Side-chain chemistry of a minibinder against SdhE

A surface that mixes arginines with aromatic rings asks two things of a binder: it must cover the nonpolar faces while leaving the charged groups with polar partners or access to water. This site on the FAD assembly factor SdhE from Chromatiales poses that problem for a 94-residue minibinder. All structures here are models, and the binding effects are computed from their interfaces rather than measured.

Target sequence: MSRSSFREKERLQWQCRRGMLELDCLLRRFLDEQYELLSEELQARFRRLLREADPHIYQWLLTAPEEVPEQYVELIRAIRAET

Starting binder: SRIIRLLERIISRIEALGPKMADLLKAAKKMLKAVKSGKVKTKRDGADLFRELADELAEVDYDDEELFNNVTAAYDVLYSIPDSPNFLEKLLAQ

Here is the predicted structure of the unmutated complex.
């Protein structure tokens, strides 16, 4: 994975767009408000989360948070807490 | 169609940046082909294809202003259109 910081937020904004209104709103708000405050480790986890399949991200954020993989538990809690 | 012109400019710019951009070029060409062949019928279809392009752009390790400005414009065109039965027609009318 590239570690370039140029236009990082724009590139992440593009990856946050999944075409599902509720999911898009959660991801974009988190990116805008919280991402830059995260540790480097949590930022890397967010970037990794955005590469997961849409049904999984939807499940973890919206329908079945008890099925969140351990690597994403802290991150998913943070995304969900903004609502 | 503005989306087609933007995608053509993106592809042309990627080709000018050299052969090391093969995966990015493939994603951009896939999206252009899908738009031109009428396969982007819903907002979700467009989002799926754009996400593939965005995933490759995340691996680009230098700033090319022309490339990234055109991608930003394509993103804005794609996501300004509400999901509707006429999504493709509205996309192409931009």
């Amino acid at each position: 994975m590239s570690r370039s910081s140029f236009r990082e937020k724009e590139r992440l904004q593009w990856q946050c767009r999944r075409g599902m209104l509720e999911l898009d709103c959660l991801l974009r708000r988190f990116l805008d408000e919280q991402y830059e405050l995260l540790s480097e480790e949590l930022q890397a986890r967010f970037r990794r989360l955005l590469r997961e399949a849409d049904p999984h991200i939807y499940q973890w954020l919206l329908t079945a948070p008890e099925e969140v993989p351990e690597q994403y538990v802290e991150l998913i809690r943070a995304i969900r807490a903004e609502t | 169609s503005r989306i087609i012109r933007l995608l053509e400019r993106i592809i042309s710019r990627i080709e000018a940046l050299g052969p090391k951009m093969a995966d990015l070029l493939k994603a951009a060409k896939k999206m252009l082909k899908a738009v031109k062949s009428g396969k982007v019928k819903t907002k979700r279809d467009g989002a799926d294809l754009f996400r593939e392009l965005a995933d490759e752009l995340a691996e680009v390790d230098y700033d090319d202003e022309e490339l990234f400005n055109n991608v930003t414009a394509a993103y804005d065109v794609l996501y300004s259109i509400p999901d509707s039965p006429n999504f493709l027609e509205k996309l192409l009318a931009q």

The binder with A47I is predicted to outbind the starting design and becomes the running best. The start cannot be placed reliably, so there are no earlier contacts to compare. Ile47, in the binder's third helix, only grazes target Arg17, Arg18 and Gly19; its extra nonpolar bulk may help, but such light contact explains little.

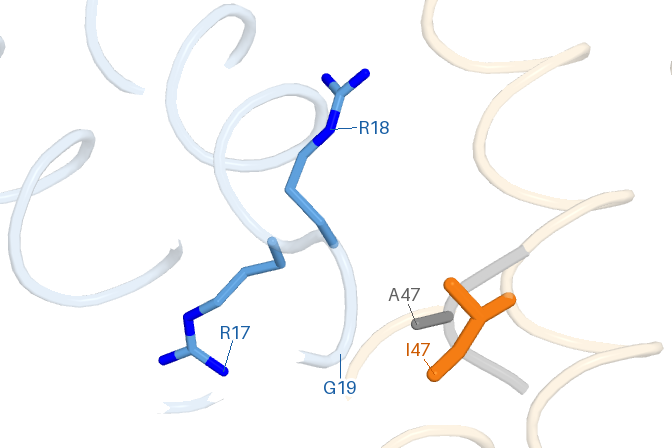
A47I beside target Arg17, Arg18 and Gly19, with the old side chain gray, the new one orange and target residues blue. Here and below, any dashes link polar atoms that lie close in one sampled model; some don't hold up in repeat predictions, and the text doesn't count them.

With R44Q/Y79F, predicted binding goes up sharply, and both changes carry forward. Binder Gln44 keeps the hydrogen bond to the target's Arg18 backbone but gives up a salt bridge to its Asp54. In the fourth helix, Phe79 still rests on target Arg17, without tyrosine's bond to that backbone. Binder Ile47 settles against target Gly19, while binder Phe68 leaves target Arg11. These contacts do not readily explain the gain, and neither change can be credited alone.

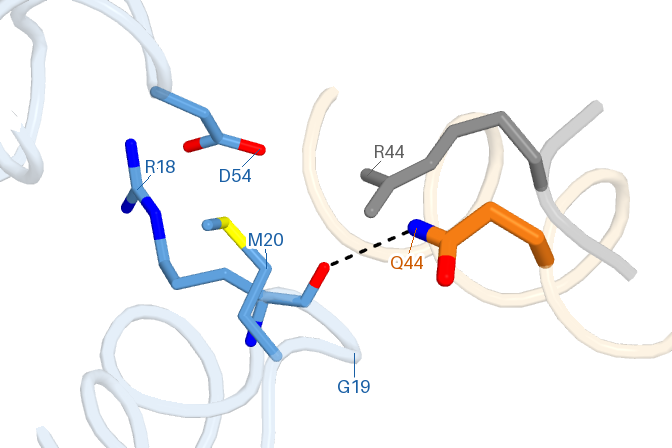
R44Q with target Arg18, Gly19, Met20 and Asp54.

For the D55V/F68I variant, predicted affinity falls far below the running best, and no dependable binding mode emerges. Binder Asp55 had hydrogen-bonded to target Gln15, and Phe68 had lain against target Phe6, Arg7, Glu10 and Trp14. Valine cannot make that bond and isoleucine lacks the broad ring, so either loss could be responsible.

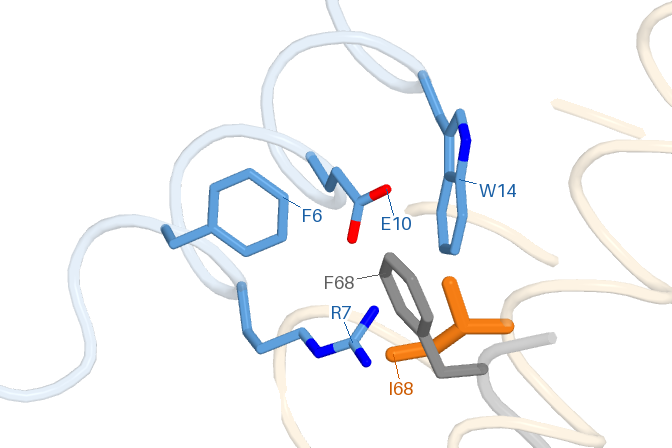
F68I among target Phe6, Arg7, Glu10 and Trp14.

As a variant of the running best, D63I/Y75V/F79G is a much weaker binder in the prediction. Binder loop residue 63 moves from target Phe6 to Arg11 and Trp14. Val75 still touches target Arg17 but loses tyrosine's hydrogen bond to it and the contact with Trp14, while Gly79 hardly reaches Arg17. Stripping two rings from this patch is a plausible cause.

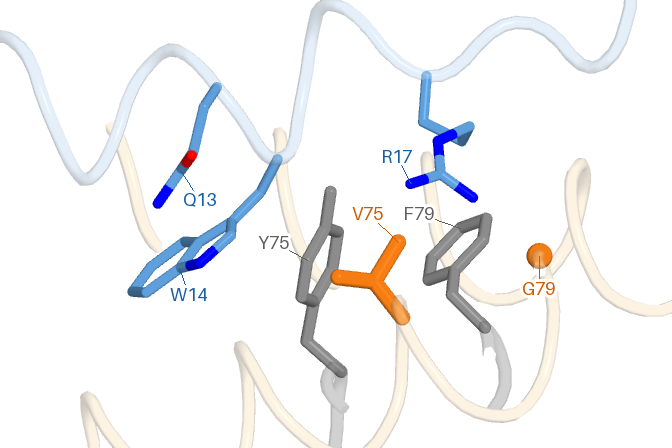
Y75V and F79G with target Gln13, Trp14 and Arg17.

Modelled next is R51K/V71R, which appears to impair binding severely, leaving the binder's placement uncertain. Binder Arg51 had leaned on target Arg18, despite their like charges, and formed a salt bridge with target Asp54. Val71 had touched target Trp14. Lysine's shorter reach could matter, as could a long, charged replacement for the valine.

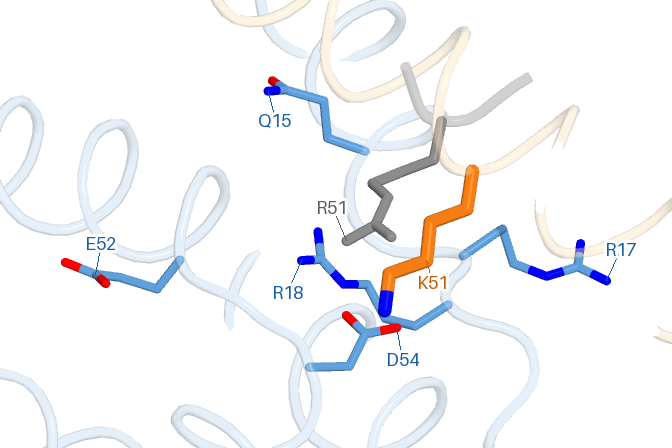
R51K laid onto the earlier design's pose, with target Gln15, Arg17, Arg18, Glu52 and Asp54.

The binder with R51Q alone is predicted to underperform the running best by a wide margin, with no trustworthy docking. Glutamine removes a positive charge near target Arg18, but cannot form a salt bridge with target Asp54. In this background the bridge seems worth more than the repulsion costs.

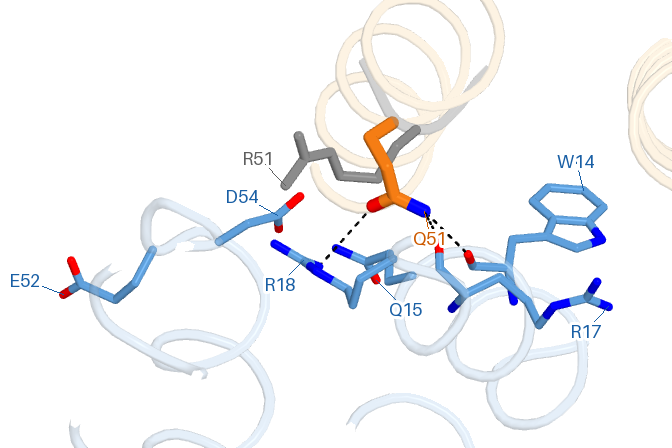
R51Q with target Trp14, Gln15, Arg17, Arg18, Glu52 and Asp54.

With F50L, computed binding goes down steeply and the complex is no longer well defined. Binder Phe50, in the third helix, had packed against target Trp14. Leucine is also hydrophobic, so the size and flat shape of the ring probably matter.

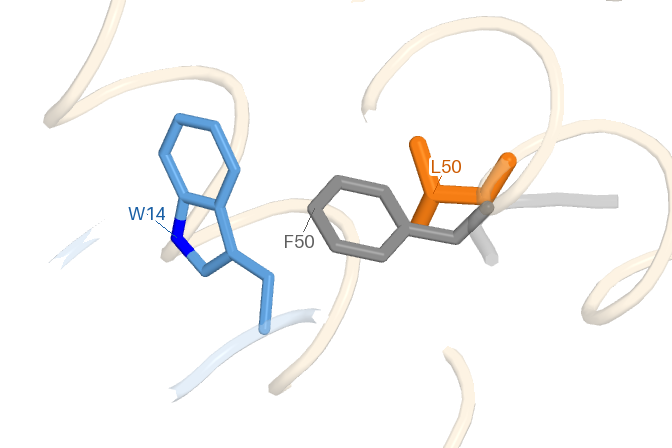
F50L beside target Trp14.

For the E65T variant, expected affinity falls a long way. Glu65, in the binder's fourth helix, had contacted target Phe6 and paired with Arg7, whereas the short, neutral threonine merely brushes Arg7. Binder Tyr62 also loses target Phe6, suggesting that the glutamate helps secure this end of the interface.

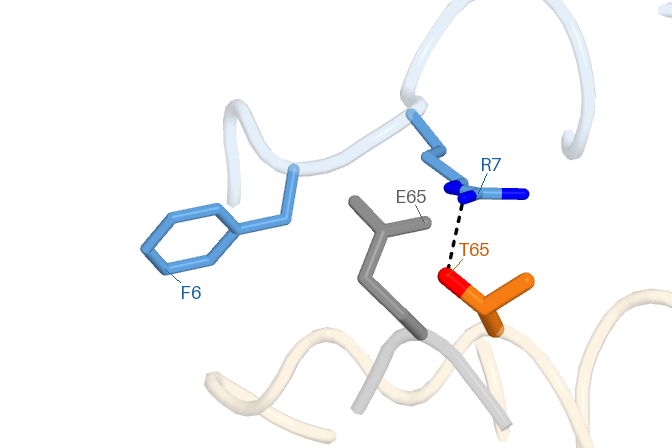
E65T with target Phe6 and Arg7.

L57F is predicted to be about as effective a binder as the running best, and Leu57 stays. Both residues touch target Trp14 and bond to Arg11 through the binder's backbone. The ring adds packing on Arg11, and binder Ala58 and Asp63 gain hydrogen bonds, but binder Tyr62 comes away from target Phe6 and Arg11. The gains and losses may cancel.

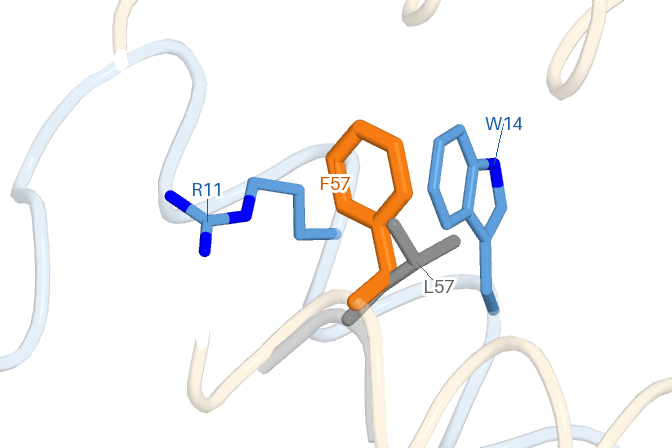
L57F with target Arg11 and Trp14.

Modelling A58N suggests that it enhances binding, and it joins the running best. Ala58, in the binder's third helix, had offered only a backbone hydrogen bond to target Arg3. Asparagine lies against target Arg11 and Gln15 and hydrogen-bonds to both, including the Arg11 backbone; binder Phe68 also regains Arg11. A compact amide that both donates and accepts seems well suited to this polar spot.

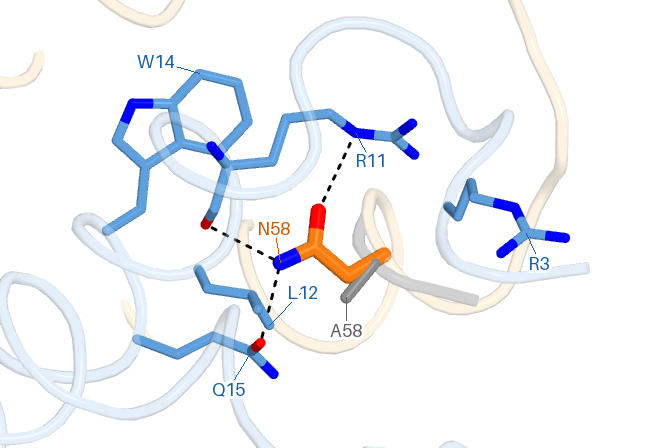
A58N with target Arg3, Arg11, Leu12, Trp14 and Gln15.

The binder with R51Q, now on the Asn58 background, is again predicted to fall far short of the running best and cannot be placed with confidence. The new bonds at position 58 apparently do not make up for losing the bridge to target Asp54 and the packing on Arg18.

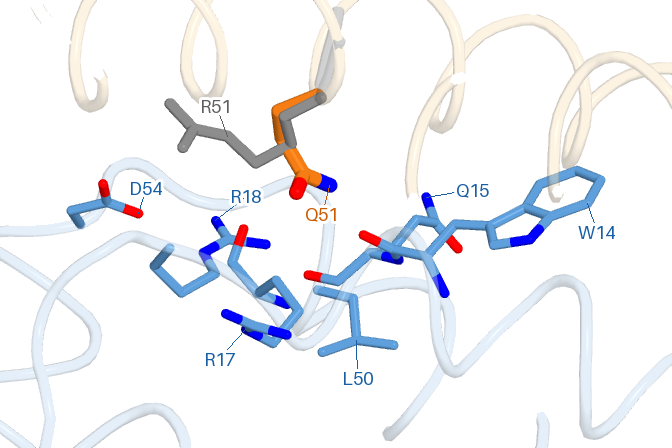
R51Q laid onto the earlier design's pose, with target Trp14, Gln15, Arg17, Arg18, Leu50 and Asp54.

With F50Y, predicted binding drops heavily. Where phenylalanine had packed against target Trp14, tyrosine hydrogen-bonds to it and to the Arg17 backbone, and the binder shifts. Some new packing appears, but binder Gln44 and Ile47 lose their hold on the target's Arg18–Gly19 loop, and binder Glu65 nears the like charge of target Glu10. Satisfying the hydroxyl seems to cost the wider fit.

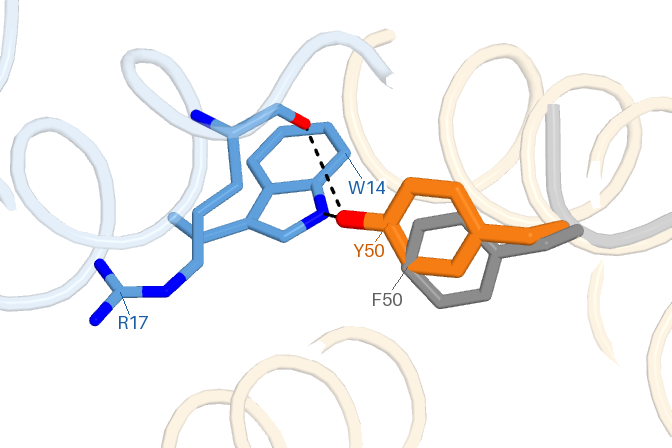
F50Y with target Trp14 and Arg17, the old binder laid onto the new pose.

For the Q44R/R51Q/Y75Q variant, predicted affinity rises, and all three changes are kept. Binder Arg44 retains the bond to the target's Arg18 backbone and restores its own salt bridge to Asp54, while Gln51 only skims the target. Gln75 keeps tyrosine's packing on target Trp14 and Arg17, but bonds to the Trp14 backbone instead of Arg17. Binder Thr72 gains a hydrogen bond to target Trp14 and binder Asp76 a salt bridge to Arg17, though Ile47 loses target Gly19.

R51Q is probably tolerated here because Arg44 takes over the bridge, and position 51 no longer holds a charge against target Arg18. The separate contribution of Y75Q is unknown.

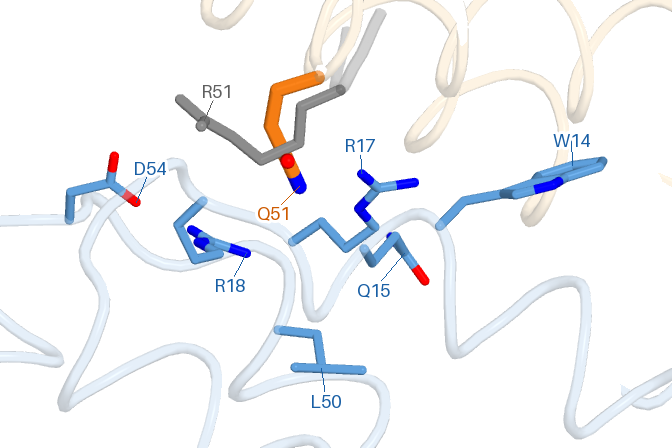
R51Q with target Trp14, Gln15, Arg17, Arg18, Leu50 and Asp54.

As a variant of the running best, N58Y is a weaker predicted binder. Tyrosine reaches target Glu8, Leu12 and Arg47 but gives up Gln15 and asparagine's side-chain bonds to Arg11. Binder Phe50, Leu57 and Glu59 also lose contacts with target Trp14, Arg11 and Arg51, respectively. The large ring may gain its new partners at the expense of its neighbours' seating.

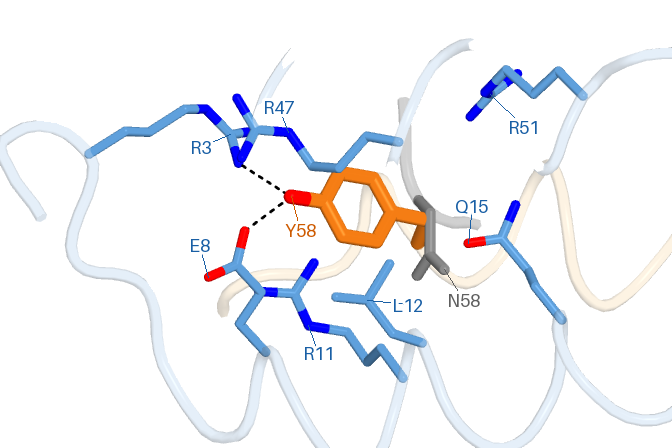
N58Y with target Arg3, Glu8, Arg11, Leu12, Gln15, Arg47 and Arg51.

In the model, L57R/D64T/T72V appears to impair binding greatly, and no reliable complex results. Binder Leu57 had packed against target Trp14 and Thr72 had hydrogen-bonded to it, while loop residue Asp64 scarcely met target Phe6. Adding a charge and removing a hydroxyl beside the tryptophan are the likelier causes, though neither is isolated.

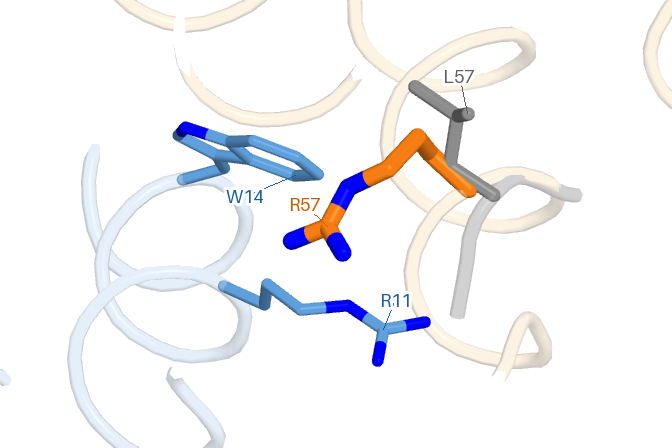
L57R laid onto the earlier design's pose, with target Arg11 and Trp14.

The binder with Y62F/D63K roughly matches the running best in predicted binding and is not adopted. In the binder's loop, Phe62 keeps the packing on target Phe6 and Arg11 without tyrosine's hydrogen bond to Arg11, and Lys63 touches Phe6 as aspartate did. Unless the changes offset each other, packing seems to count for more here than the hydroxyl or the charge.

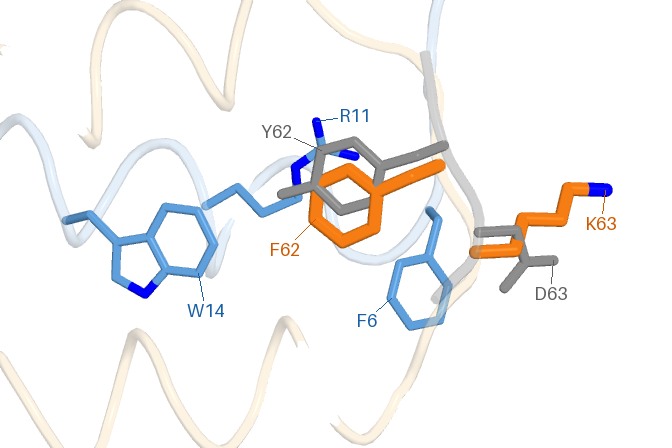
Y62F and D63K with target Phe6, Arg11 and Trp14.

The best design overall is the Q44R/R51Q/Y75Q variant, which differs from the start by A47I/R51Q/A58N/Y75Q/Y79F. It is predicted to bind far better than the start, through a confidently modelled interface.

Final binder: SRIIRLLERIISRIEALGPKMADLLKAAKKMLKAVKSGKVKTKRDGIDLFQELADELNEVDYDDEELFNNVTAAQDVLFSIPDSPNFLEKLLAQ

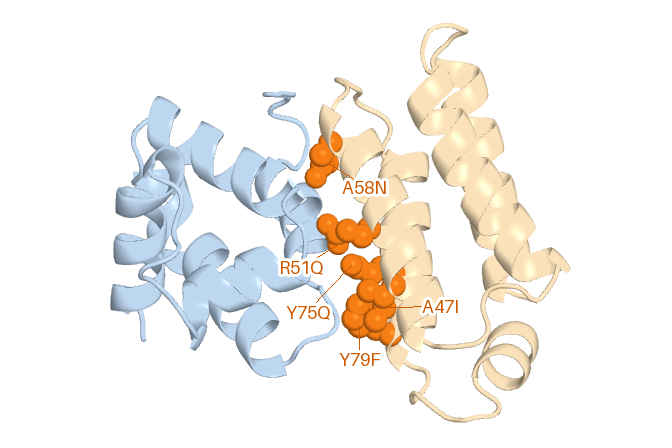
The whole final complex, with the target pale blue, the binder pale orange and side chains that differ from the start as orange spheres.

The predictions favor a binder that surrounds target Trp14 with nonpolar side chains, here Phe50, Ala54, Leu57, Phe68 and Val71, edged by hydrogen bonds from Thr72 and Gln75. At one end, they favor a binder arginine that reaches target Asp54, at position 44 in the best design, with Asp76 and Phe79 meeting target Arg17. At the other, binder rings at 62 and 68 cover target Phe6, and Glu65 pairs with target Arg7. Between them, compact polar groups on binder Asp55 and Asn58 engage target Gln15, with Asn58 also holding Arg11.

They disfavor leucine or tyrosine at binder position 50, tyrosine in place of Asn58, threonine in place of Glu65, and leaving target Asp54 without an arginine partner. More tentatively, since the changes came in groups, they argue against putting arginine into the nonpolar patch around target Trp14 or cutting back the side chains that cover target Arg17.